# Shaping a nanobody against a DUF4258 protein

The target is a DUF4258 domain-containing protein from Hyphomicrobiales bacteria, and the binder is a nanobody.

Target sequence: MSNIIPMKAPQPKKLSRQEFKNHVLKLLETGQVKVTAHLRRDHPERAISFRQIEMCLEKGTVQTDPFLNAYGNWQGEIYRHMAGQELIVVAALEWEEQVIVITAFEP

Starting nanobody: QVQLVESGGGLVRTGGSLRLSCAASGSIGSYNFMKWYRQAPGLQREWIATIPPDGSTHYASSVEGRFTGSRENEETVYLYLNNLEPEDTAVYYCEVRIVSTRASYWGQGTQVTVSS

The predicted pose of the binder on its target:
């Protein structure tokens, strides 16, 4: 019965892998993704690009049950394989604000 | 300390099939990536398949369509090798990567030999 819907929903106490992925996709579509400066500097020789990270977030699959990290954000690991290249992106959700890419690595 | 054991290798003719197994010696938890590699004499080790925690399967283009991976449980995976060719002759290795620790463990390998 309520026609008044908050602009942002409260952060849930439980989050499935599919729900985590859906929120990542929503934020990715509007460009609300932050890759930390630490990650960009730490992997220049591996040539892990922002495009590879974005593709992993978009096309990859969540491999672990999401959990609330030390900062109170839902965190998960997303895996993608393409053309012989594998990538895990460790991502956290600042709830309905942005995806934070914590790290990325080849599994 | 985790030990991986591959098995199922052997000698087959061109067009034949084999099933390889990879099993961990103890519990390694549900969040692990089981990976298959092979190494032919004089060549670098080649990644051929990955079976993530969710049980999905991912392949190198060189084997896609002919090889099929599967996960039986947290500690055991298989690799079905079909339509084998002499170029598939190699020692086949499995590796497990543990998500939480990023630890890597390797098996000793199992020989696959494909005769013409």
């Amino acid at each position: 019965m309520s026609n008044i819907i908050p602009m942002k929903a409260p952060q849930p106490k439980k989050l499935s892998r599919q729900e985590f992925k859906n929120h990542v996709l929503k934020l990715l579509e509007t460009g609300q993704v932050k890759v930390t400066a630490h990650l960009r500097r730490d992997h220049p020789e591996r040539a892990i690009s922002f495009r590879q990270i974005e593709m992993c977030l978009e096309k990859g699959t969540v491999q672990t049950d999401p959990f609330l990290n030390a900062y109170g954000n839902w965190q998960g690991e997303i895996y993608r394989h393409m053309a012989g290249q594998e990538l895990i992106v460790v991502a956290a959700l600042e709830w309905e604000e942005q995806v934070i890419v914590i790290t990325a690595f080849e599994p | 300390q985790v030990q991986l054991v591959e098995s199922g290798g052997g000698l087959v003719r061109t067009g034949g099939s084999l099933r390889l197994s990879c099993a961990a010696s103890g519990s390694i938890g549900s969040y692990n990536f089981m990976k298959w590699y092979r190494q032919a004499p004089g060549l670098q080790r080649e990644w051929i398949a990955t079976i993530p925690p969710d049980g999905s399967t991912h392949y190198a283009s060189s084997v896609e369509g002919r090889f099929t991976g599967s996960r039986e449980n947290e500690e055991t995976v298989y690799l079905y090798l079909n339509n084998l060719e002499p170029e598939d002759t190699a020692v086949y290795y499995c590796e497990v990567r543990i998500v939480s620790t990023r630890a890597s463990y390797w098996g000793q390998g199992t020989q696959v030999t494909v005769s013409s």

Residues are numbered sequentially along each chain, without an antibody numbering scheme. The site on the target spans strand residues E77, Y79, H81, E86, I88, V90 and F105, loop residues T61, Q63, T64, E106 and P107, and R17 on a helix.

All structures here are computed, and every binding effect is a prediction rather than a measurement. Each design changes the nanobody and is compared with the parent, the best design up to that point.

## CDR1 and the target's strands

How is F33W predicted to fare against the parent? The nanobody's F33 rests against the target's Y79, I88 and P107. The variant fares worse, and its placement on the target is uncertain. Tryptophan is still aromatic, but its larger ring system may not fit among these neighbors.

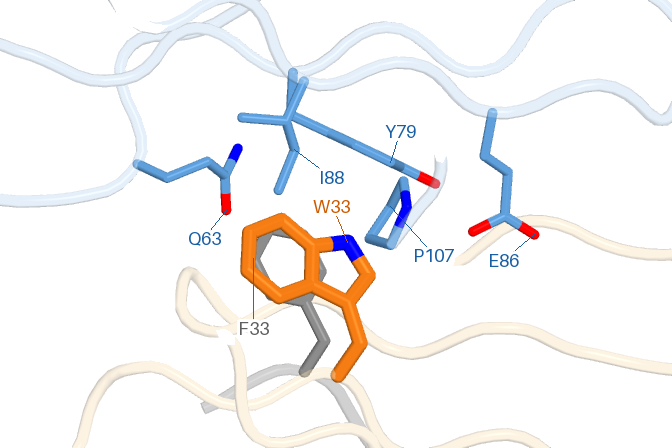
F33W near the target's Y79, I88 and P107, with the old side chain in gray, the new one in orange and target residues in blue. These views use one predicted model apiece and draw its polar contacts as dashes; the discussion ignores those that don't recur across predictions.

Does K35M sacrifice predicted binding strength? K35 forms a salt bridge with the target's E86, touches its P107 and hydrogen-bonds to that proline's backbone. Yes, a great deal is sacrificed, and no reliable binding mode emerges. Methionine has similar reach but lacks the charged amino group that these polar contacts presumably need.

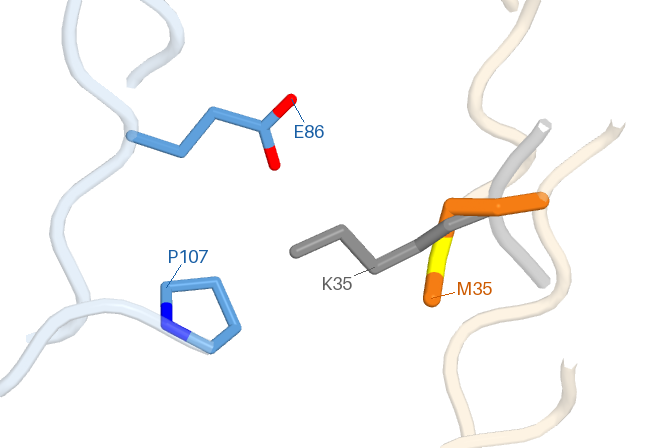
K35M beside the target's E86 and P107.

If Y31S/N32S/M34F were made, would predicted binding suffer? Y31 lies against the target's T64 and hydrogen-bonds to its D65, while N32 and M34 make no steady contact. No, binding is predicted to improve greatly, and this design becomes the parent.

S31 now hydrogen-bonds to the target's E77, while S32 and F34 stay out of contact. The nanobody's R97 and V99 also reach the target's F105 and I88, respectively. A smaller residue at 31 may let the loops settle better, though the three changes share the credit.

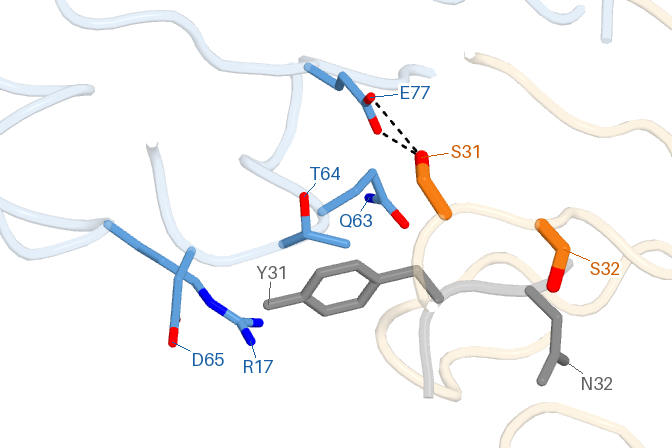
Y31S and N32S with the target's T64, D65 and E77.

## Across the three CDRs

Which is predicted to bind more tightly, T50R/P53E/R97W or the parent? T50 hydrogen-bonds to the target's E86, P53 leans on its Q63, and R97 lies along its F105 and P107. The parent wins by a wide margin, and the variant has no dependable placement. Arginine might seem a natural partner for E86, but all three replacements are larger and could crowd the interface.

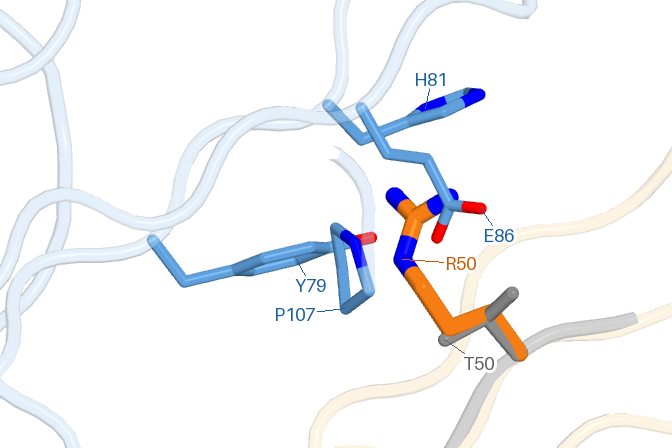
T50R laid onto the parent's pose, near the target's Y79, H81 and E86.

What is the expected affinity change for S31T/D54Q/V99A? S31 hydrogen-bonds to the target's E77, D54 bonds to its Q63 through both side chain and backbone, and V99 touches its E77, I88 and F105. Expect a large decrease, with no clear docking. The changes look mild, but they add a branch, lengthen a polar side chain and trim a nonpolar one. Any of these could be responsible.

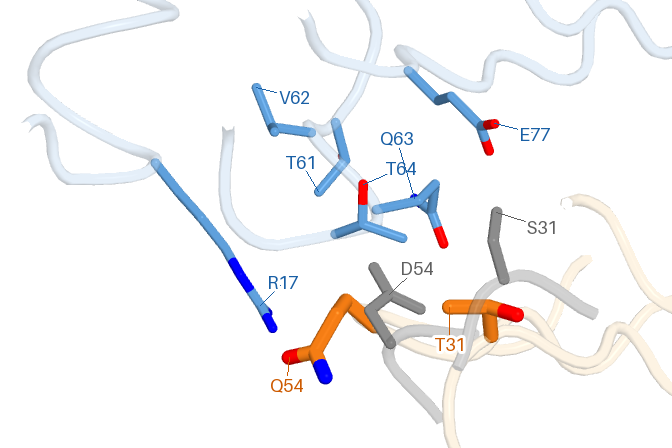
D54Q and S31T with the target's T61, Q63, T64 and E77.

## Around the target's E77, Y79 and H81

How does S31N compare with the parent in the prediction? It replaces the serine that hydrogen-bonds to the target's E77, and it fares worse. N31 touches the target's T64 instead, and the nanobody's R97 loses contact with F105. Asparagine can donate hydrogen bonds too, but its larger amide probably fits this spot less well.

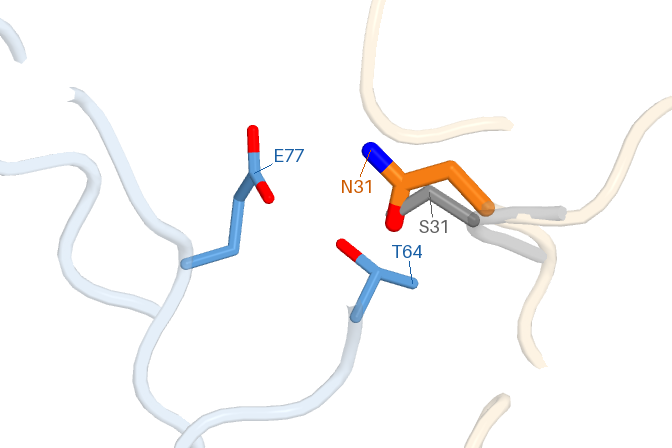
S31N with the target's T64 and E77.

Does H58W cost any predicted binding strength? H58 sits against the target's Y79 and H81. No, predicted strength improves, and H58W is carried forward. Tryptophan keeps the same partners, and its broader ring plausibly covers them more fully. Elsewhere, the nanobody's R102 gains a salt bridge to the target's D42.

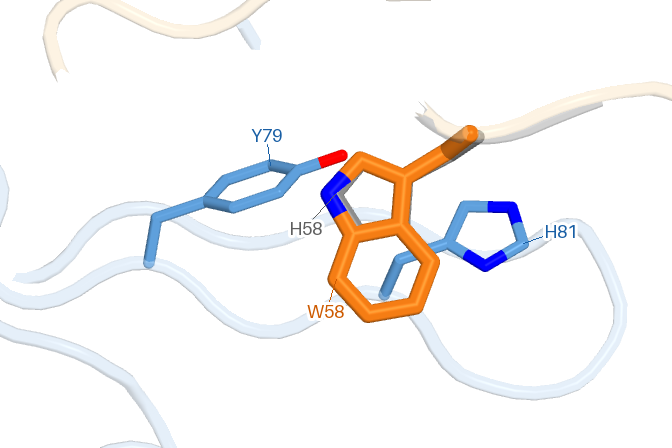
H58W beside the target's Y79 and H81.

Would modeled binding suffer if S31E replaced the serine bonded to the target's E77? Yes, it would suffer badly. E31 touches the target's T64 and brings its negative charge close to E77, probably trading a hydrogen bond for repulsion. The nanobody's R97 contact with F105 and its R102 bridge to D42 also disappear.

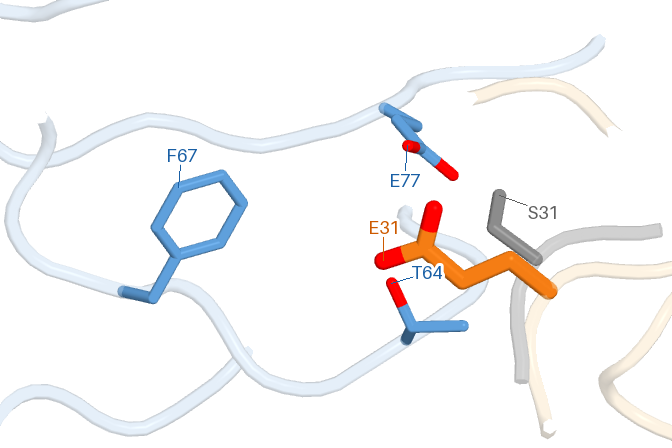
S31E with the target's T64, F67 and E77.

Between S31T/P53V/V99S and the parent, which should bind more tightly? S31 bonds to the target's E77, P53 touches its Q63, and V99 meets its E77 and F105. The parent is strongly favored, and the variant cannot be placed with confidence. Losing valine's nonpolar surface or proline's rigidity could matter, as could branching at 31, but this design cannot separate them.

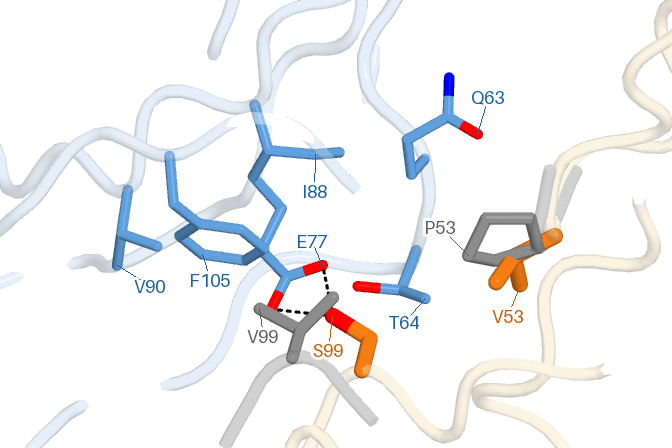
V99S and P53V with the target's Q63, E77, I88 and F105.

## CDR2 beside the target's Q63 and Y79

What affinity change is expected for P52L? P52 nestles against the ring of the target's Y79. The prediction is a large decrease, with no trustworthy binding mode. Leucine keeps the nonpolar character but projects farther, which suggests that space is tight here.

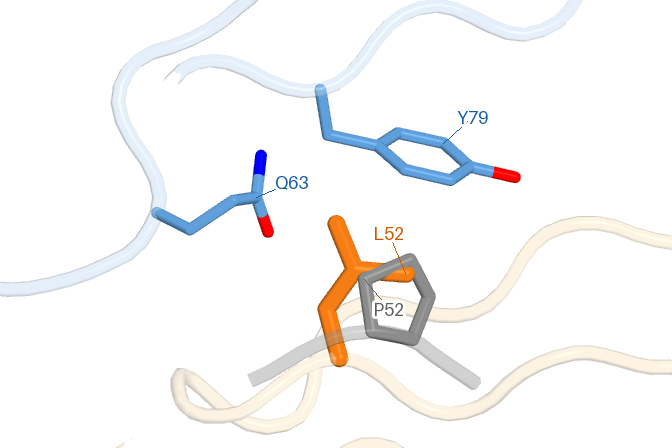
P52L near the target's Q63 and Y79.

How is P52S, a different swap of the proline against the target's Y79, predicted to fare? It fares about equally, so the parent stays. S52 still touches Y79 and adds a hydrogen bond to the target's Q63, while the nanobody's T50 loses its contacts with E86. Gains and losses may cancel, and small size seems more important at 52 than the proline ring itself.

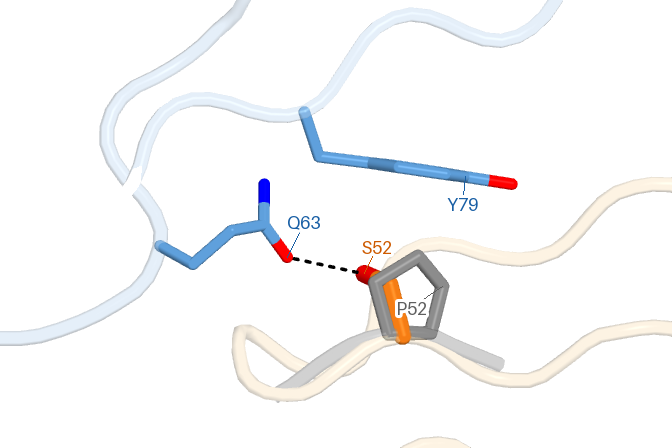
P52S near the target's Q63 and Y79.

Does P53N give up predicted strength? P53 rests on the target's Q63. Yes, the variant is predicted to be weaker. N53 hydrogen-bonds to Q63 through side chain and backbone and touches the target's T64, and its neighbors add contacts along the same target loop.

The nanobody's T50 loses hold of E86, but that also happens with P52S at no net cost, so the contacts do not fully explain the drop. Proline may help by holding CDR2 in shape.

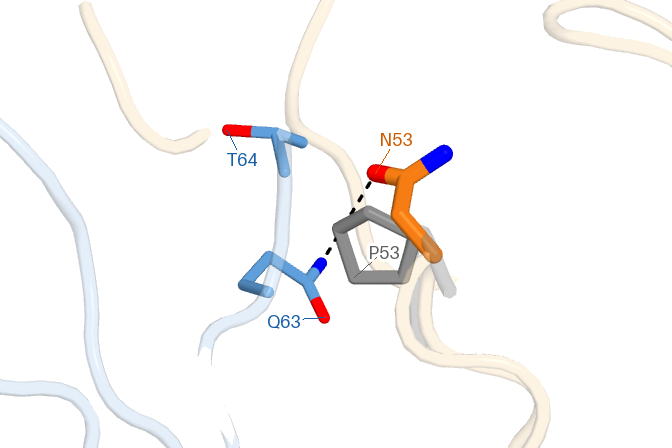
P53N with the target's Q63 and T64.

## The target's C-terminal end

If S31V/P53R/R97N were made, would computed binding suffer? S31 bonds to the target's E77 and P53 touches its Q63, while R97 lies along its F105 and P107 and hydrogen-bonds to the E106 backbone. Yes, the predicted loss is severe.

The nanobody shifts position. V31 meets the target's P107, R53 only grazes it, and N97 ends up by the target's T64. The nanobody's K35 also lets go of P107. Removing several original contacts together probably leaves too little to hold the old orientation.

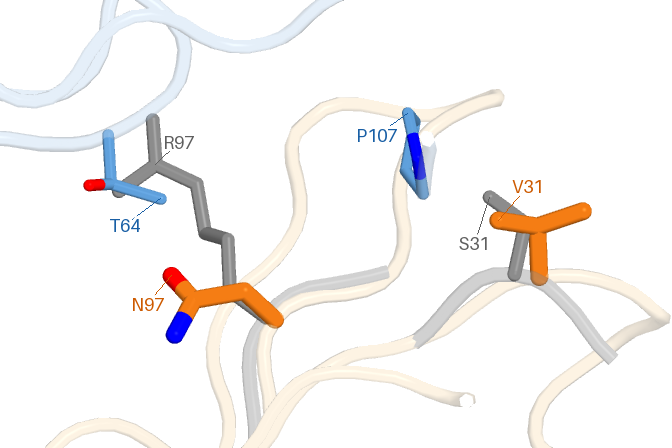
R97N and S31V near the target's T64 and P107, with the parent laid onto the new pose.

Is T50W/P52N/R97Y or the parent the tighter binder in the model? T50 bonds to the target's E86, P52 touches its Y79, and R97 spans its F105, E106 and P107. The parent is far ahead, and the variant's position is unresolved. Tryptophan may overfill the space at 50, and tyrosine is unlikely to reproduce arginine's flexible reach, though neither is tested alone.

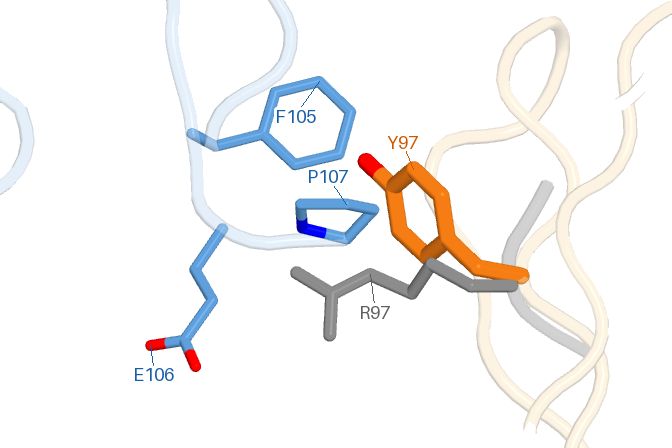
R97Y laid onto the parent's pose, beside the target's F105, E106 and P107.

How is affinity expected to change with S30N/S32N/R102T? S30 only brushes the target's T64, and S32 has no steady partner. R102 forms a salt bridge with the target's D42, hydrogen-bonds to its T103 and touches its F105. The prediction is an increase, and this design becomes the parent.

N30 sits more fully against T64. N32, the starting residue restored, makes no steady contact, and T102 keeps only the F105 contact. The D42 bridge is evidently dispensable here, but the contacts do not reveal which change brings the gain.

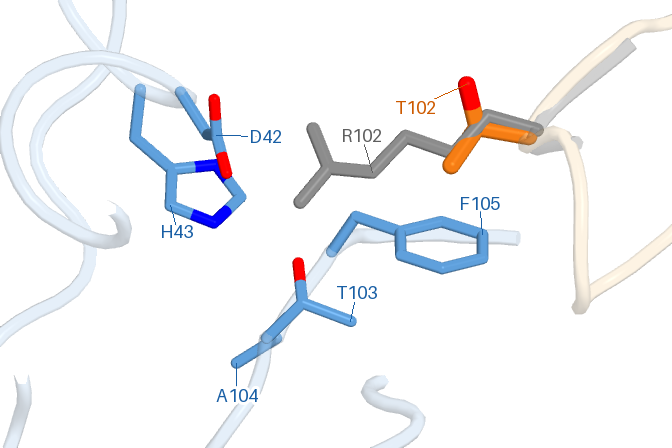
R102T with the target's D42, T103 and F105.

## CDR1 near the target's T64

How does N30G, which removes the side chain lying against the target's T64, fare in the model? It fares about equally, and the parent keeps N30. Glycine makes no steady contact, so touching T64 from this position probably contributes little.

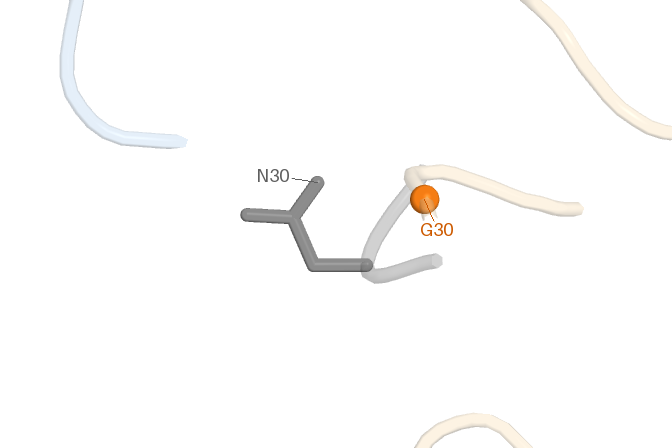
N30G with the parent laid onto the new pose and no target residue close enough to draw.

Does N30V/S31Y/T102S sacrifice modeled binding strength? N30 touches the target's T64, S31 bonds to its E77, and T102 meets its F105. Yes, a lot is lost, and no convincing docked arrangement appears. The return of bulky tyrosine at 31 is a plausible suspect, although the other two changes may contribute.

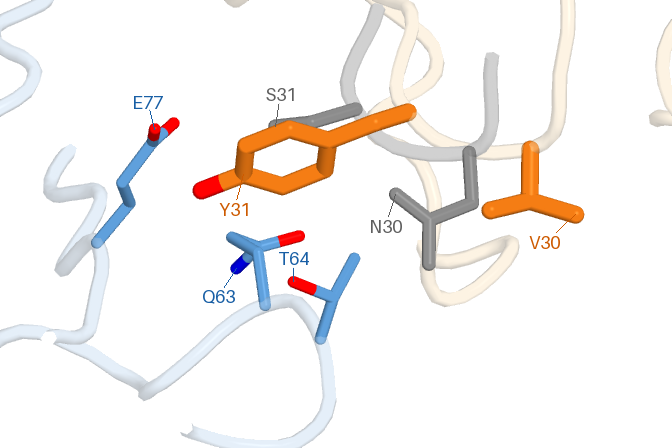
S31Y and N30V with the target's Q63, T64 and E77.

Would predicted binding suffer if S31N were made in the current parent, where serine still bonds to the target's E77? Yes, and by a large amount. N31 touches the target's T64 and this time keeps a hydrogen bond to E77, so the contacts alone do not explain the loss. The bond is apparently not enough, and serine's compact shape probably matters too.

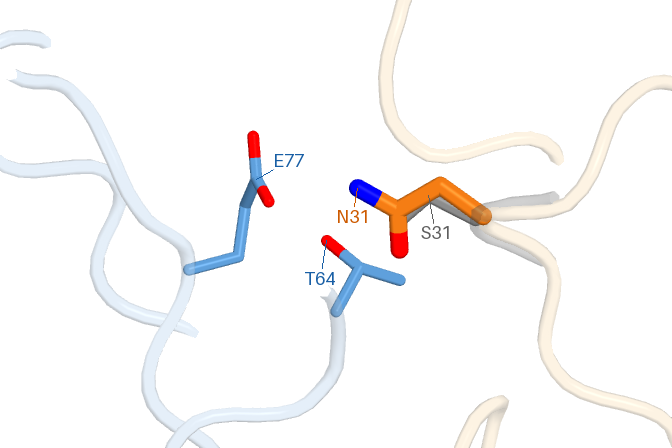
S31N in the current parent, with the target's T64 and E77.

Compare N30P/F33D/P53D with the parent: which is predicted to bind more tightly? N30 touches the target's T64, F33 meets its Y79, I88 and P107, and P53 leans on its Q63. The parent does, by far, and the variant finds no reliable placement. Putting a charge in place of F33's nonpolar ring is probably costly, and adding or removing prolines could reshape both loops.

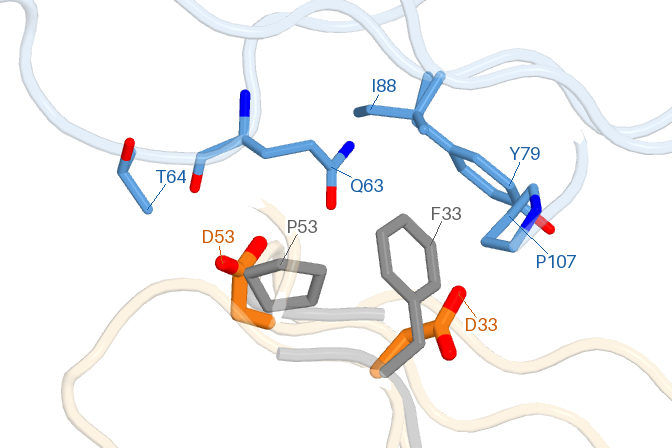
F33D and P53D laid onto the parent's pose, with the target's Q63, Y79, I88 and P107.

## What this target wants from a binder

The best design carries S30N/Y31S/M34F/H58W/R102T relative to the start. It is predicted to bind far better, with a confidently modeled interface.

Final nanobody: QVQLVESGGGLVRTGGSLRLSCAASGSIGNSNFFKWYRQAPGLQREWIATIPPDGSTWYASSVEGRFTGSRENEETVYLYLNNLEPEDTAVYYCEVRIVSTTASYWGQGTQVTVSS

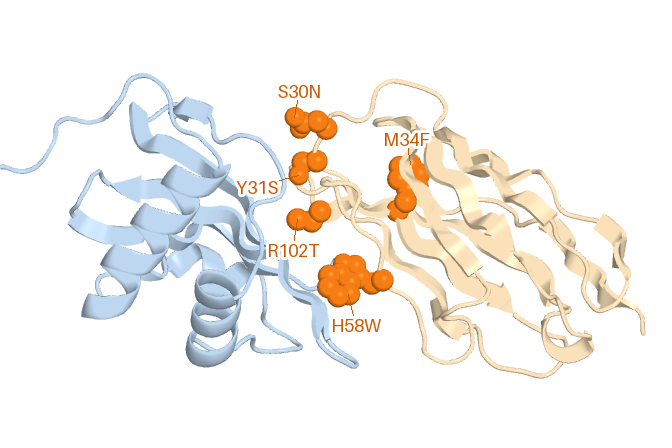
The final complex, with the target in pale blue, the nanobody in pale orange and side chains that differ from the start as orange spheres.

The predictions favor a nanobody with phenylalanine at 33 against the target's Y79, I88 and P107, lysine at 35 to pair with its E86, and tryptophan at 58 over its Y79 and H81. They favor a compact serine at 31 facing the target's E77, a small proline or serine at 52, and proline at 53.

The nanobody's T50 and D54 supply hydrogen bonds to the target's E86 and Q63, while its R97 and V99 cover the area around the target's F105. Keeping these four looks sensible, though they are changed only in combinations. Position 30 tolerates glycine, and 102 need not be charged.

The predictions argue against extra bulk at 31, 33 or 52, a negative charge beside the target's E77, and removing the positive charge at 35. Overall, they favor side chains that fit the available space over those that simply add contacts.